One aspartate gives this site its character. It sits on a helix of the target, carries a negative charge, and is met by several residues of the starting binder at once, all from the same loop. Around it lie greasy patches, a few polar side chains and a second acid further along, so a good binder has to satisfy charge and grease side by side.

The target is the HPr family phosphocarrier protein from *Ferrimonas aestuarii*; proteins of this family pass phosphoryl groups along during bacterial sugar uptake. The binder is a nanobody, a single antibody domain that makes contact mainly through three loops, CDR1, CDR2 and CDR3. Every structure and every verdict on binding here is computed by structure prediction; none has been measured.

Target sequence: MSLTRRLKVVNRLGLHARAATRLAQVANSFDAEIEVSHGDQQASANSVLALLMLQTCQGEEVEVHCSGEQAEQAMDAITTLFSSRFDEED
Starting nanobody sequence: QVQLQESGGGLVQAGGSLRLSCAASGRTSSILTMGWFRQAPGKEREFVAAIQFIFERTYDADSVKGRFAISRDNAKNTVYLQMNSLKPEDTAVYYCAASEYVSGVADEERYAYWGQGTQVTVSS

Residues are numbered sequentially along each chain, not by an antibody scheme. The central aspartate is the target's D76. In the starting model, four CDR3 residues of the binder meet it: Y101 lies against it, V102 and S103 each hydrogen-bond to it through their backbone, S103 adds a side-chain hydrogen bond, and R110 forms a salt bridge. Y101 also hydrogen-bonds to the target's E72 and covers Q73, while V102 nestles against A77 and T80. From CDR2, the binder's I54 touches F30 and makes a backbone hydrogen bond to R22, F55 rests on T80 and L81, and R57 pairs with D87 and S84. From CDR1, L32 touches F30. Each trial below changes the best design so far, and a mutation is kept only if the predicted binding improves.

The first trial takes S103→L, in CDR3. Probably, S103→L leaves the binder binding the target less tightly. S103 makes both a backbone and a side-chain hydrogen bond to the target's D76; for L103 the model finds no reliable placement. A likely reason is that leucine has no polar group to offer an acid. The starting design remains the best so far.

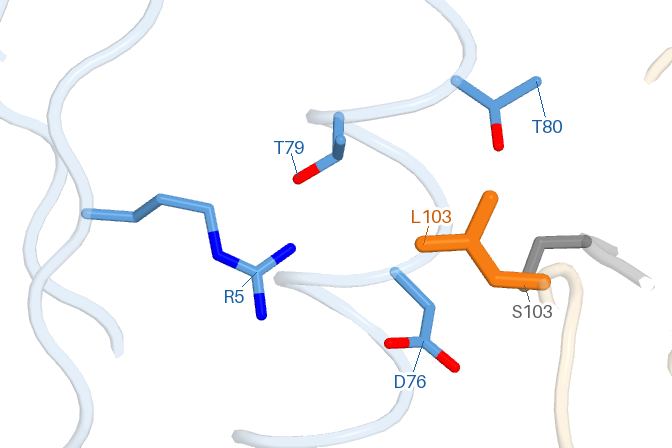
Close-up of S103→L, with the old side chain in gray, the new one in orange and the target's R5, D76, T79 and T80 in blue. Each close-up shows one of several predicted models, with close polar atoms joined by dashes; the description keeps to bonds found in a majority of the models.

Next comes S29→K + Y101→F, one mutation in CDR1 and one in CDR3. The predicted outcome of S29→K + Y101→F is a gain in binding to the target. F101 gives up the tyrosine's hydrogen bond to the target's E72 but keeps its ring against E72, Q73 and D76. Position 29 has no steady contact before or after. Perhaps the ring matters more than the hydroxyl, but the two mutations arrive together and neither can claim the gain. Both are carried forward.

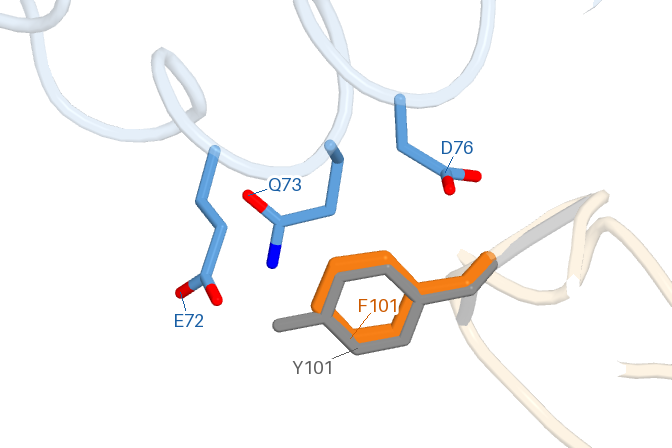
Close-up of Y101→F beside the target's E72, Q73 and D76.

The following trial pairs I54→E in CDR2 with F101→V in CDR3. The predicted interaction between the target and the I54→E + F101→V variant suffers badly. I54 had touched the target's F30 and held R22 through its backbone, while F101 covered E72, Q73 and D76; neither replacement settles into a dependable position. Plausibly, a charge in place of a greasy side chain and a smaller residue in place of a ring both cost something, though the trial cannot divide the blame. Neither mutation is kept.

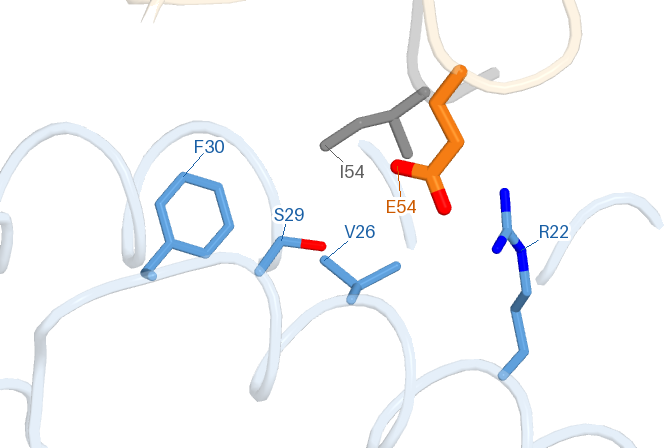
Close-up of I54→E, laid onto the earlier design's pose, with the target's R22, V26, S29 and F30.

V102→K changes a single CDR3 residue. Assuming the binder acquires V102→K, the complex with the target is expected to be far less stable. V102 touches the target's D76, A77 and T80, and its backbone hydrogen-bonds to D76. With K102, the model loses a trustworthy arrangement. One might hope that lysine would pair with D76, but the likelier reading is that a long, charged side chain suits this small, partly greasy spot poorly. V102 stays.

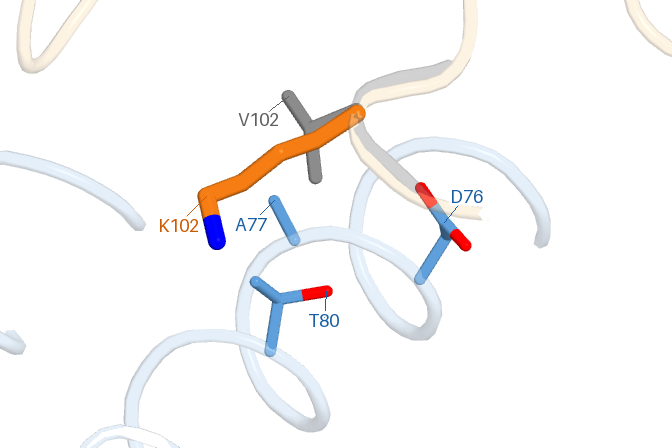
Close-up of V102→K, laid onto the earlier design's pose, with the target's D76, A77 and T80.

Now Q52→D, in CDR2. Predicted call: it enhances binding. Neither Q52 nor D52 has a steady contact with the target, so the benefit does not come from a new bond at this position. What does change is nearby: the binder's I54 now also touches the target's V26. The mutation may act indirectly, through the loop, but the contacts do not establish that. Q52→D is carried forward.

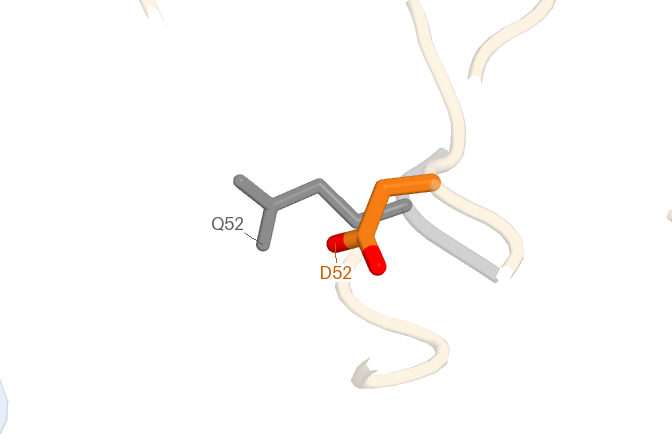
Close-up of Q52→D, where no target residue is close enough to be drawn.

Two CDR3 residues change together in S103→T + R110→P. The S103→T + R110→P variant, modelled in complex with the target, is seemingly a much weaker binder. S103 had its two kinds of hydrogen bond to the target's D76, and R110 its salt bridge to the same residue; neither T103 nor P110 is placed with any certainty. Proline carries no charge, which may be part of the problem, but threonine's extra bulk could matter too. The pair is dropped.

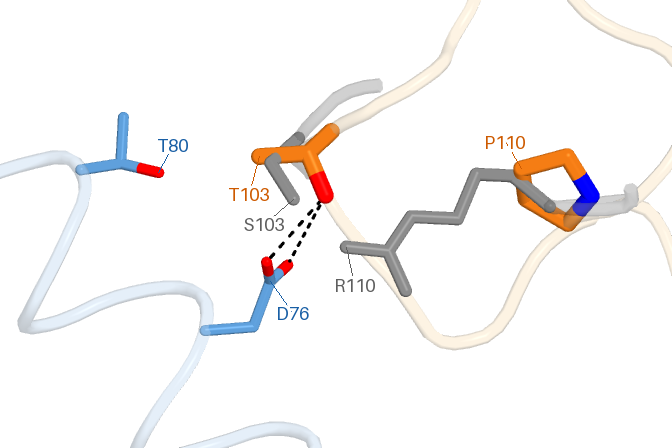
Close-up of S103→T + R110→P beside the target's D76 and T80.

Position 102 returns with V102→E. Probably, V102→E leaves the binder binding the target far less tightly. In the best design so far, V102 leans on the target's A77 and T80 while its backbone holds D76, and E102 has no well-defined place in the model. Here an acid would sit close to an acid, and like charges repel, which may add to the cost of losing a greasy side chain. The valine is retained.

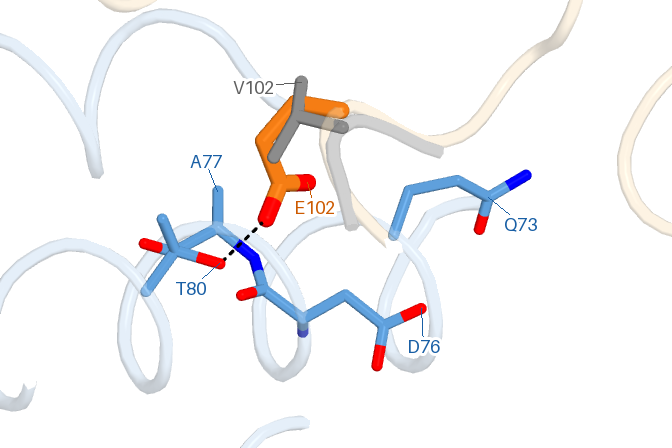
Close-up of V102→E with the target's Q73, D76, A77 and T80.

F55→Y, in CDR2, adds only a hydroxyl to a ring. The predicted outcome of F55→Y is a loss of binding to the target. Yet the modelled contacts look richer: Y55 keeps the target's T80 and L81, reaches V26, and its side chain hydrogen-bonds to the backbone of A77. The contacts do not explain the loss. One possibility is that placing a polar hydroxyl in greasy surroundings costs more than the new bond returns. F55 stays.

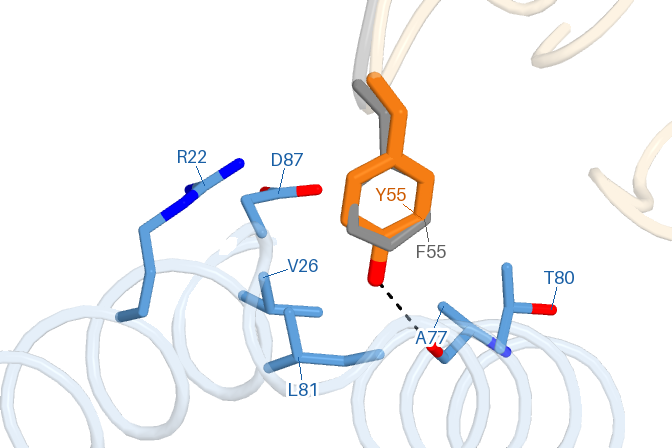
Close-up of F55→Y with the target's R22, V26, A77, T80, L81 and D87.

E100→H + V102→R alters two nearby CDR3 residues. The predicted interaction between the target and the E100→H + V102→R variant suffers badly. E100 had a hydrogen bond to the target's Q73, and V102 its contacts with A77 and T80 and its backbone bond to D76. Neither new side chain finds a firm position. Arginine, like lysine, is probably too long and too polar for the valine's spot; what histidine contributes is hidden by its partner. Both mutations are discarded.

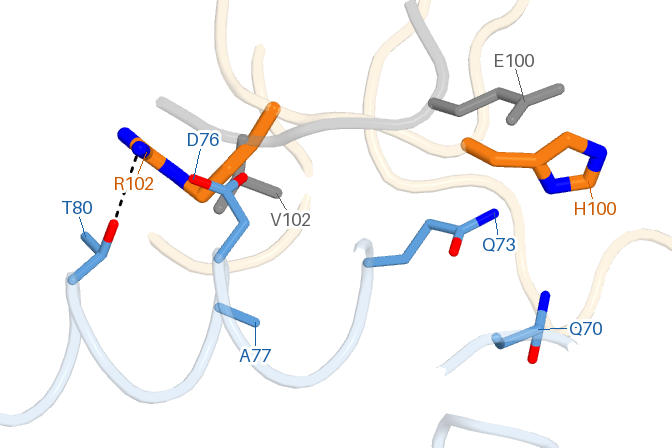
Close-up of E100→H + V102→R with the target's Q70, Q73, D76, A77 and T80.

E100→D + F101→L makes two milder CDR3 changes. Assuming the binder acquires E100→D + F101→L, the complex with the target is expected to be about as stable as before. D100 keeps the hydrogen bond to the target's Q73 and now also lies against it. L101 still covers Q73 and D76 but lets go of E72, and the binder's R110 loses its salt bridge with D76. Perhaps leucine is greasy and bulky enough to do much of the ring's work, though gains and losses may also be cancelling. With no improvement, neither mutation is adopted.

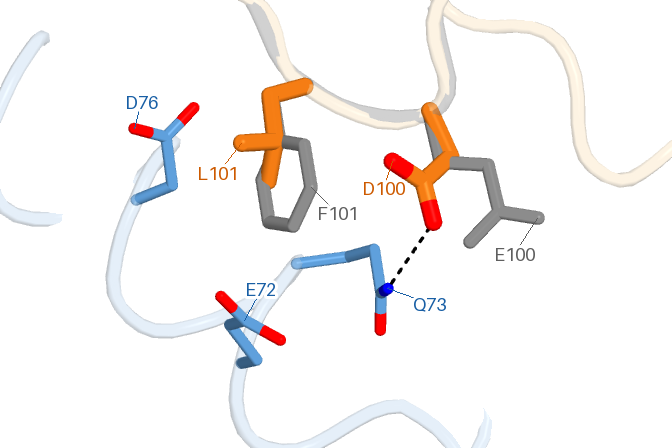
Close-up of E100→D + F101→L beside the target's E72, Q73 and D76.

L32→S, in CDR1, swaps a greasy side chain for a small polar one. Predicted call: it enhances binding. This happens even though L32 had touched the target's F30 and S32 hardly reaches it. Elsewhere, the binder's E100 now lies against Q73 as well as hydrogen-bonding to it. The leucine's contact may have been worth little, but the model does not show clearly where the gain comes from. L32→S is carried forward.

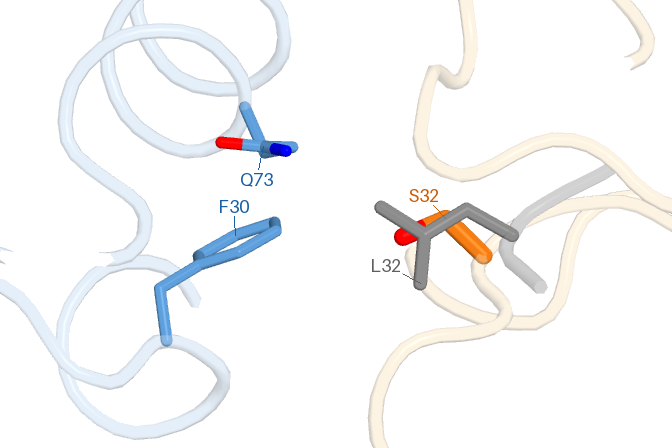
Close-up of L32→S with the target's F30 and Q73.

E100→Y + V102→N is another CDR3 pair. The E100→Y + V102→N variant, modelled in complex with the target, is seemingly a much weaker binder. E100's hold on the target's Q73 and V102's contacts with D76, A77 and T80 give way to side chains the model cannot place securely. Asparagine is polar where valine was greasy, a probable handicap, while the effect of Y100 cannot be separated out. The best design so far is unchanged.

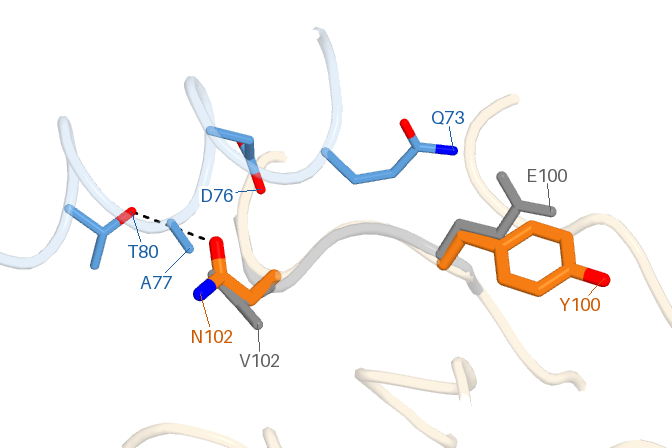
Close-up of E100→Y + V102→N with the target's Q73, D76, A77 and T80.

I54→L + F101→S touches CDR2 and CDR3 together. Probably, I54→L + F101→S leaves the binder binding the target far less tightly. I54 had touched the target's V26 and F30 and bonded to R22 through its backbone; F101 had covered E72, Q73 and D76. Both replacements are left without a clear position. Serine is small and polar, so losing the ring is a reasonable suspect, but the leucine is not cleared. Both original residues remain.

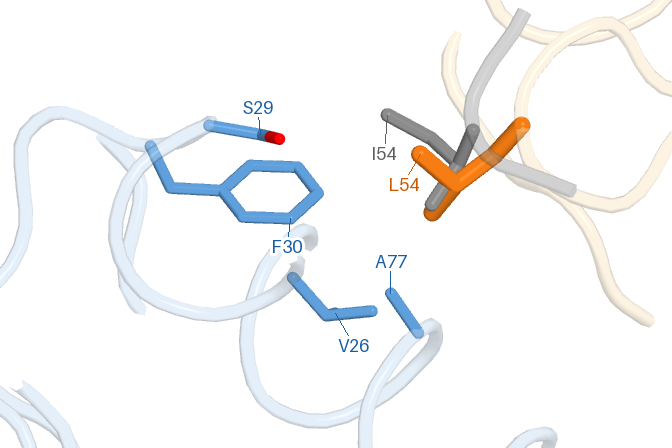
Close-up of I54→L with the target's V26, S29, F30 and A77.

In I54→V + V102→S, both greasy residues become smaller. The predicted outcome of I54→V + V102→S is a large loss of binding to the target. The contacts of I54 with the target's R22, V26 and F30, and of V102 with D76, A77 and T80, are no longer modelled with any assurance. Serine offers less greasy surface than valine, which may hurt at position 102; whether the slight trimming at position 54 matters is unresolved. Neither mutation is kept.

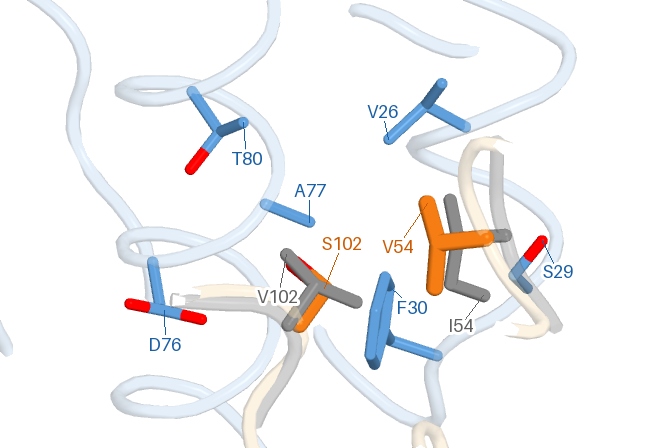
Close-up of I54→V + V102→S, laid onto the earlier design's pose, with the target's V26, S29, F30, D76, A77 and T80.

T58→K puts a positive charge in CDR2. The predicted interaction between the target and the T58→K variant is essentially unaffected. Neither T58 nor K58 has a steady contact with the target, and although the binder's F55 now also touches A77, that brings no visible benefit. The new charge probably lies too far from a partner to matter much. T58 stays.

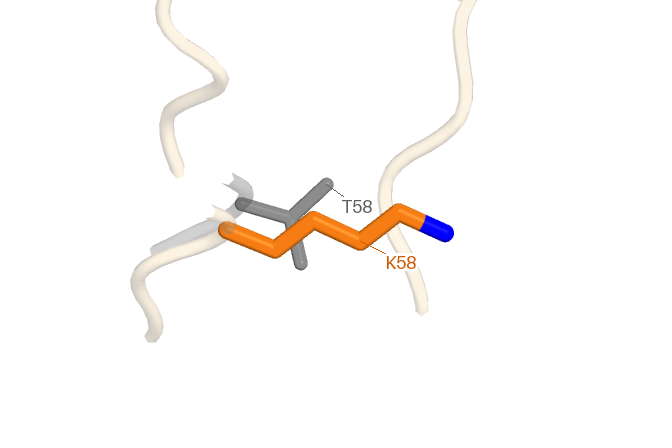
Close-up of T58→K, where no target residue is close enough to be drawn.

I54→F + F55→M changes two adjacent CDR2 residues. Assuming the binder acquires I54→F + F55→M, the complex with the target is expected to be far less stable. I54 had held the target's R22, V26 and F30, and F55 had rested on V26, T80 and L81; the model gives neither F54 nor M55 a dependable place. The swap puts a larger side chain at 54 and removes the ring at 55, and either could be at fault. The design keeps I54 and F55.

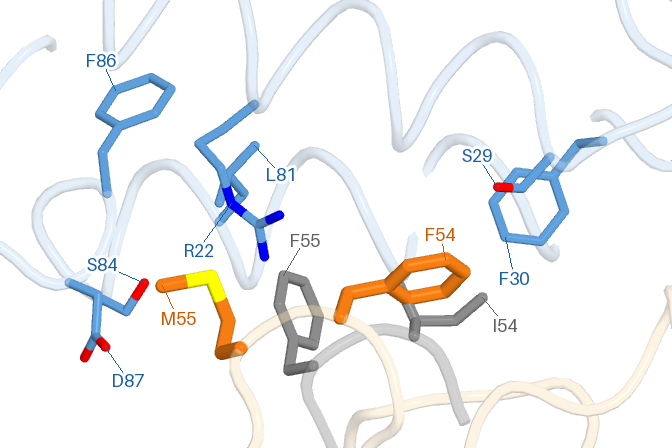
Close-up of I54→F + F55→M with the target's R22, S29, F30, L81, S84, F86 and D87.

The overall best is therefore the design that carries S29→K, Y101→F, Q52→D and L32→S. It is predicted to bind far better than the starting nanobody, with moderate confidence in its modelled interface.

Best design sequence: QVQLQESGGGLVQAGGSLRLSCAASGRTKSISTMGWFRQAPGKEREFVAAIDFIFERTYDADSVKGRFAISRDNAKNTVYLQMNSLKPEDTAVYYCAASEFVSGVADEERYAYWGQGTQVTVSS

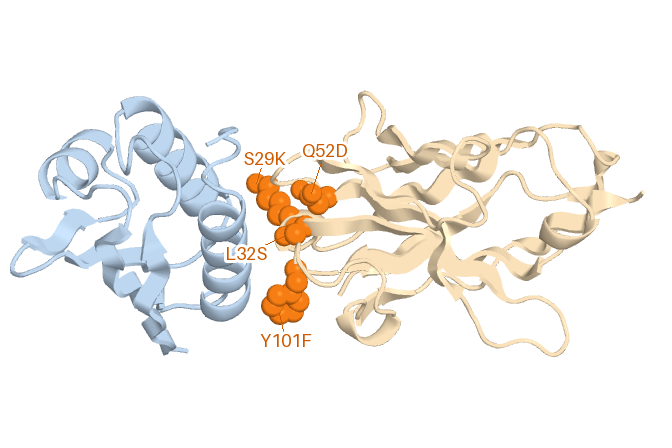
The whole final complex, with the target in pale blue, the binder in pale orange, and the side chains that differ from the start shown as orange spheres.

What does this target want from a binder? The predictions favor a CDR3 that gathers around the target's D76. At binder position 102 they favor valine, whose side chain meets A77 and T80: lysine and glutamate each fail badly alone, and arginine, asparagine and serine fail in company. Other greasy residues are untested there. Position 101 seems to want greasy bulk. Phenylalanine serves well, leucine holds level alongside E100→D, and valine and serine appear only in failing pairs.

At 103, serine suits D76, and leucine alone is worse; threonine is tested only beside R110→P. R110 offers D76 an opposite charge, yet its salt bridge vanishes in one variant that is predicted to bind about equally well, so its importance stays open. E100 holds Q73, and aspartate can apparently do the same.

In CDR2, isoleucine at 54 is the safe choice near V26 and F30, since every pair that replaces it does much worse, though it is never changed alone. Phenylalanine at 55 is favored over tyrosine, while methionine is tested only in a pair. R57, which pairs with D87 and S84, is never varied, so keeping it is sensible but unproven.

The main things to avoid are charged or polar side chains at 102 and the assumption that more contacts mean tighter binding. F55→Y gains contacts and is predicted to lose; L32→S gives one up and is predicted to gain. Positions with little or no direct contact are worth exploring too: Q52→D helps alone, T58→K does not, and the share owed to S29→K remains unknown.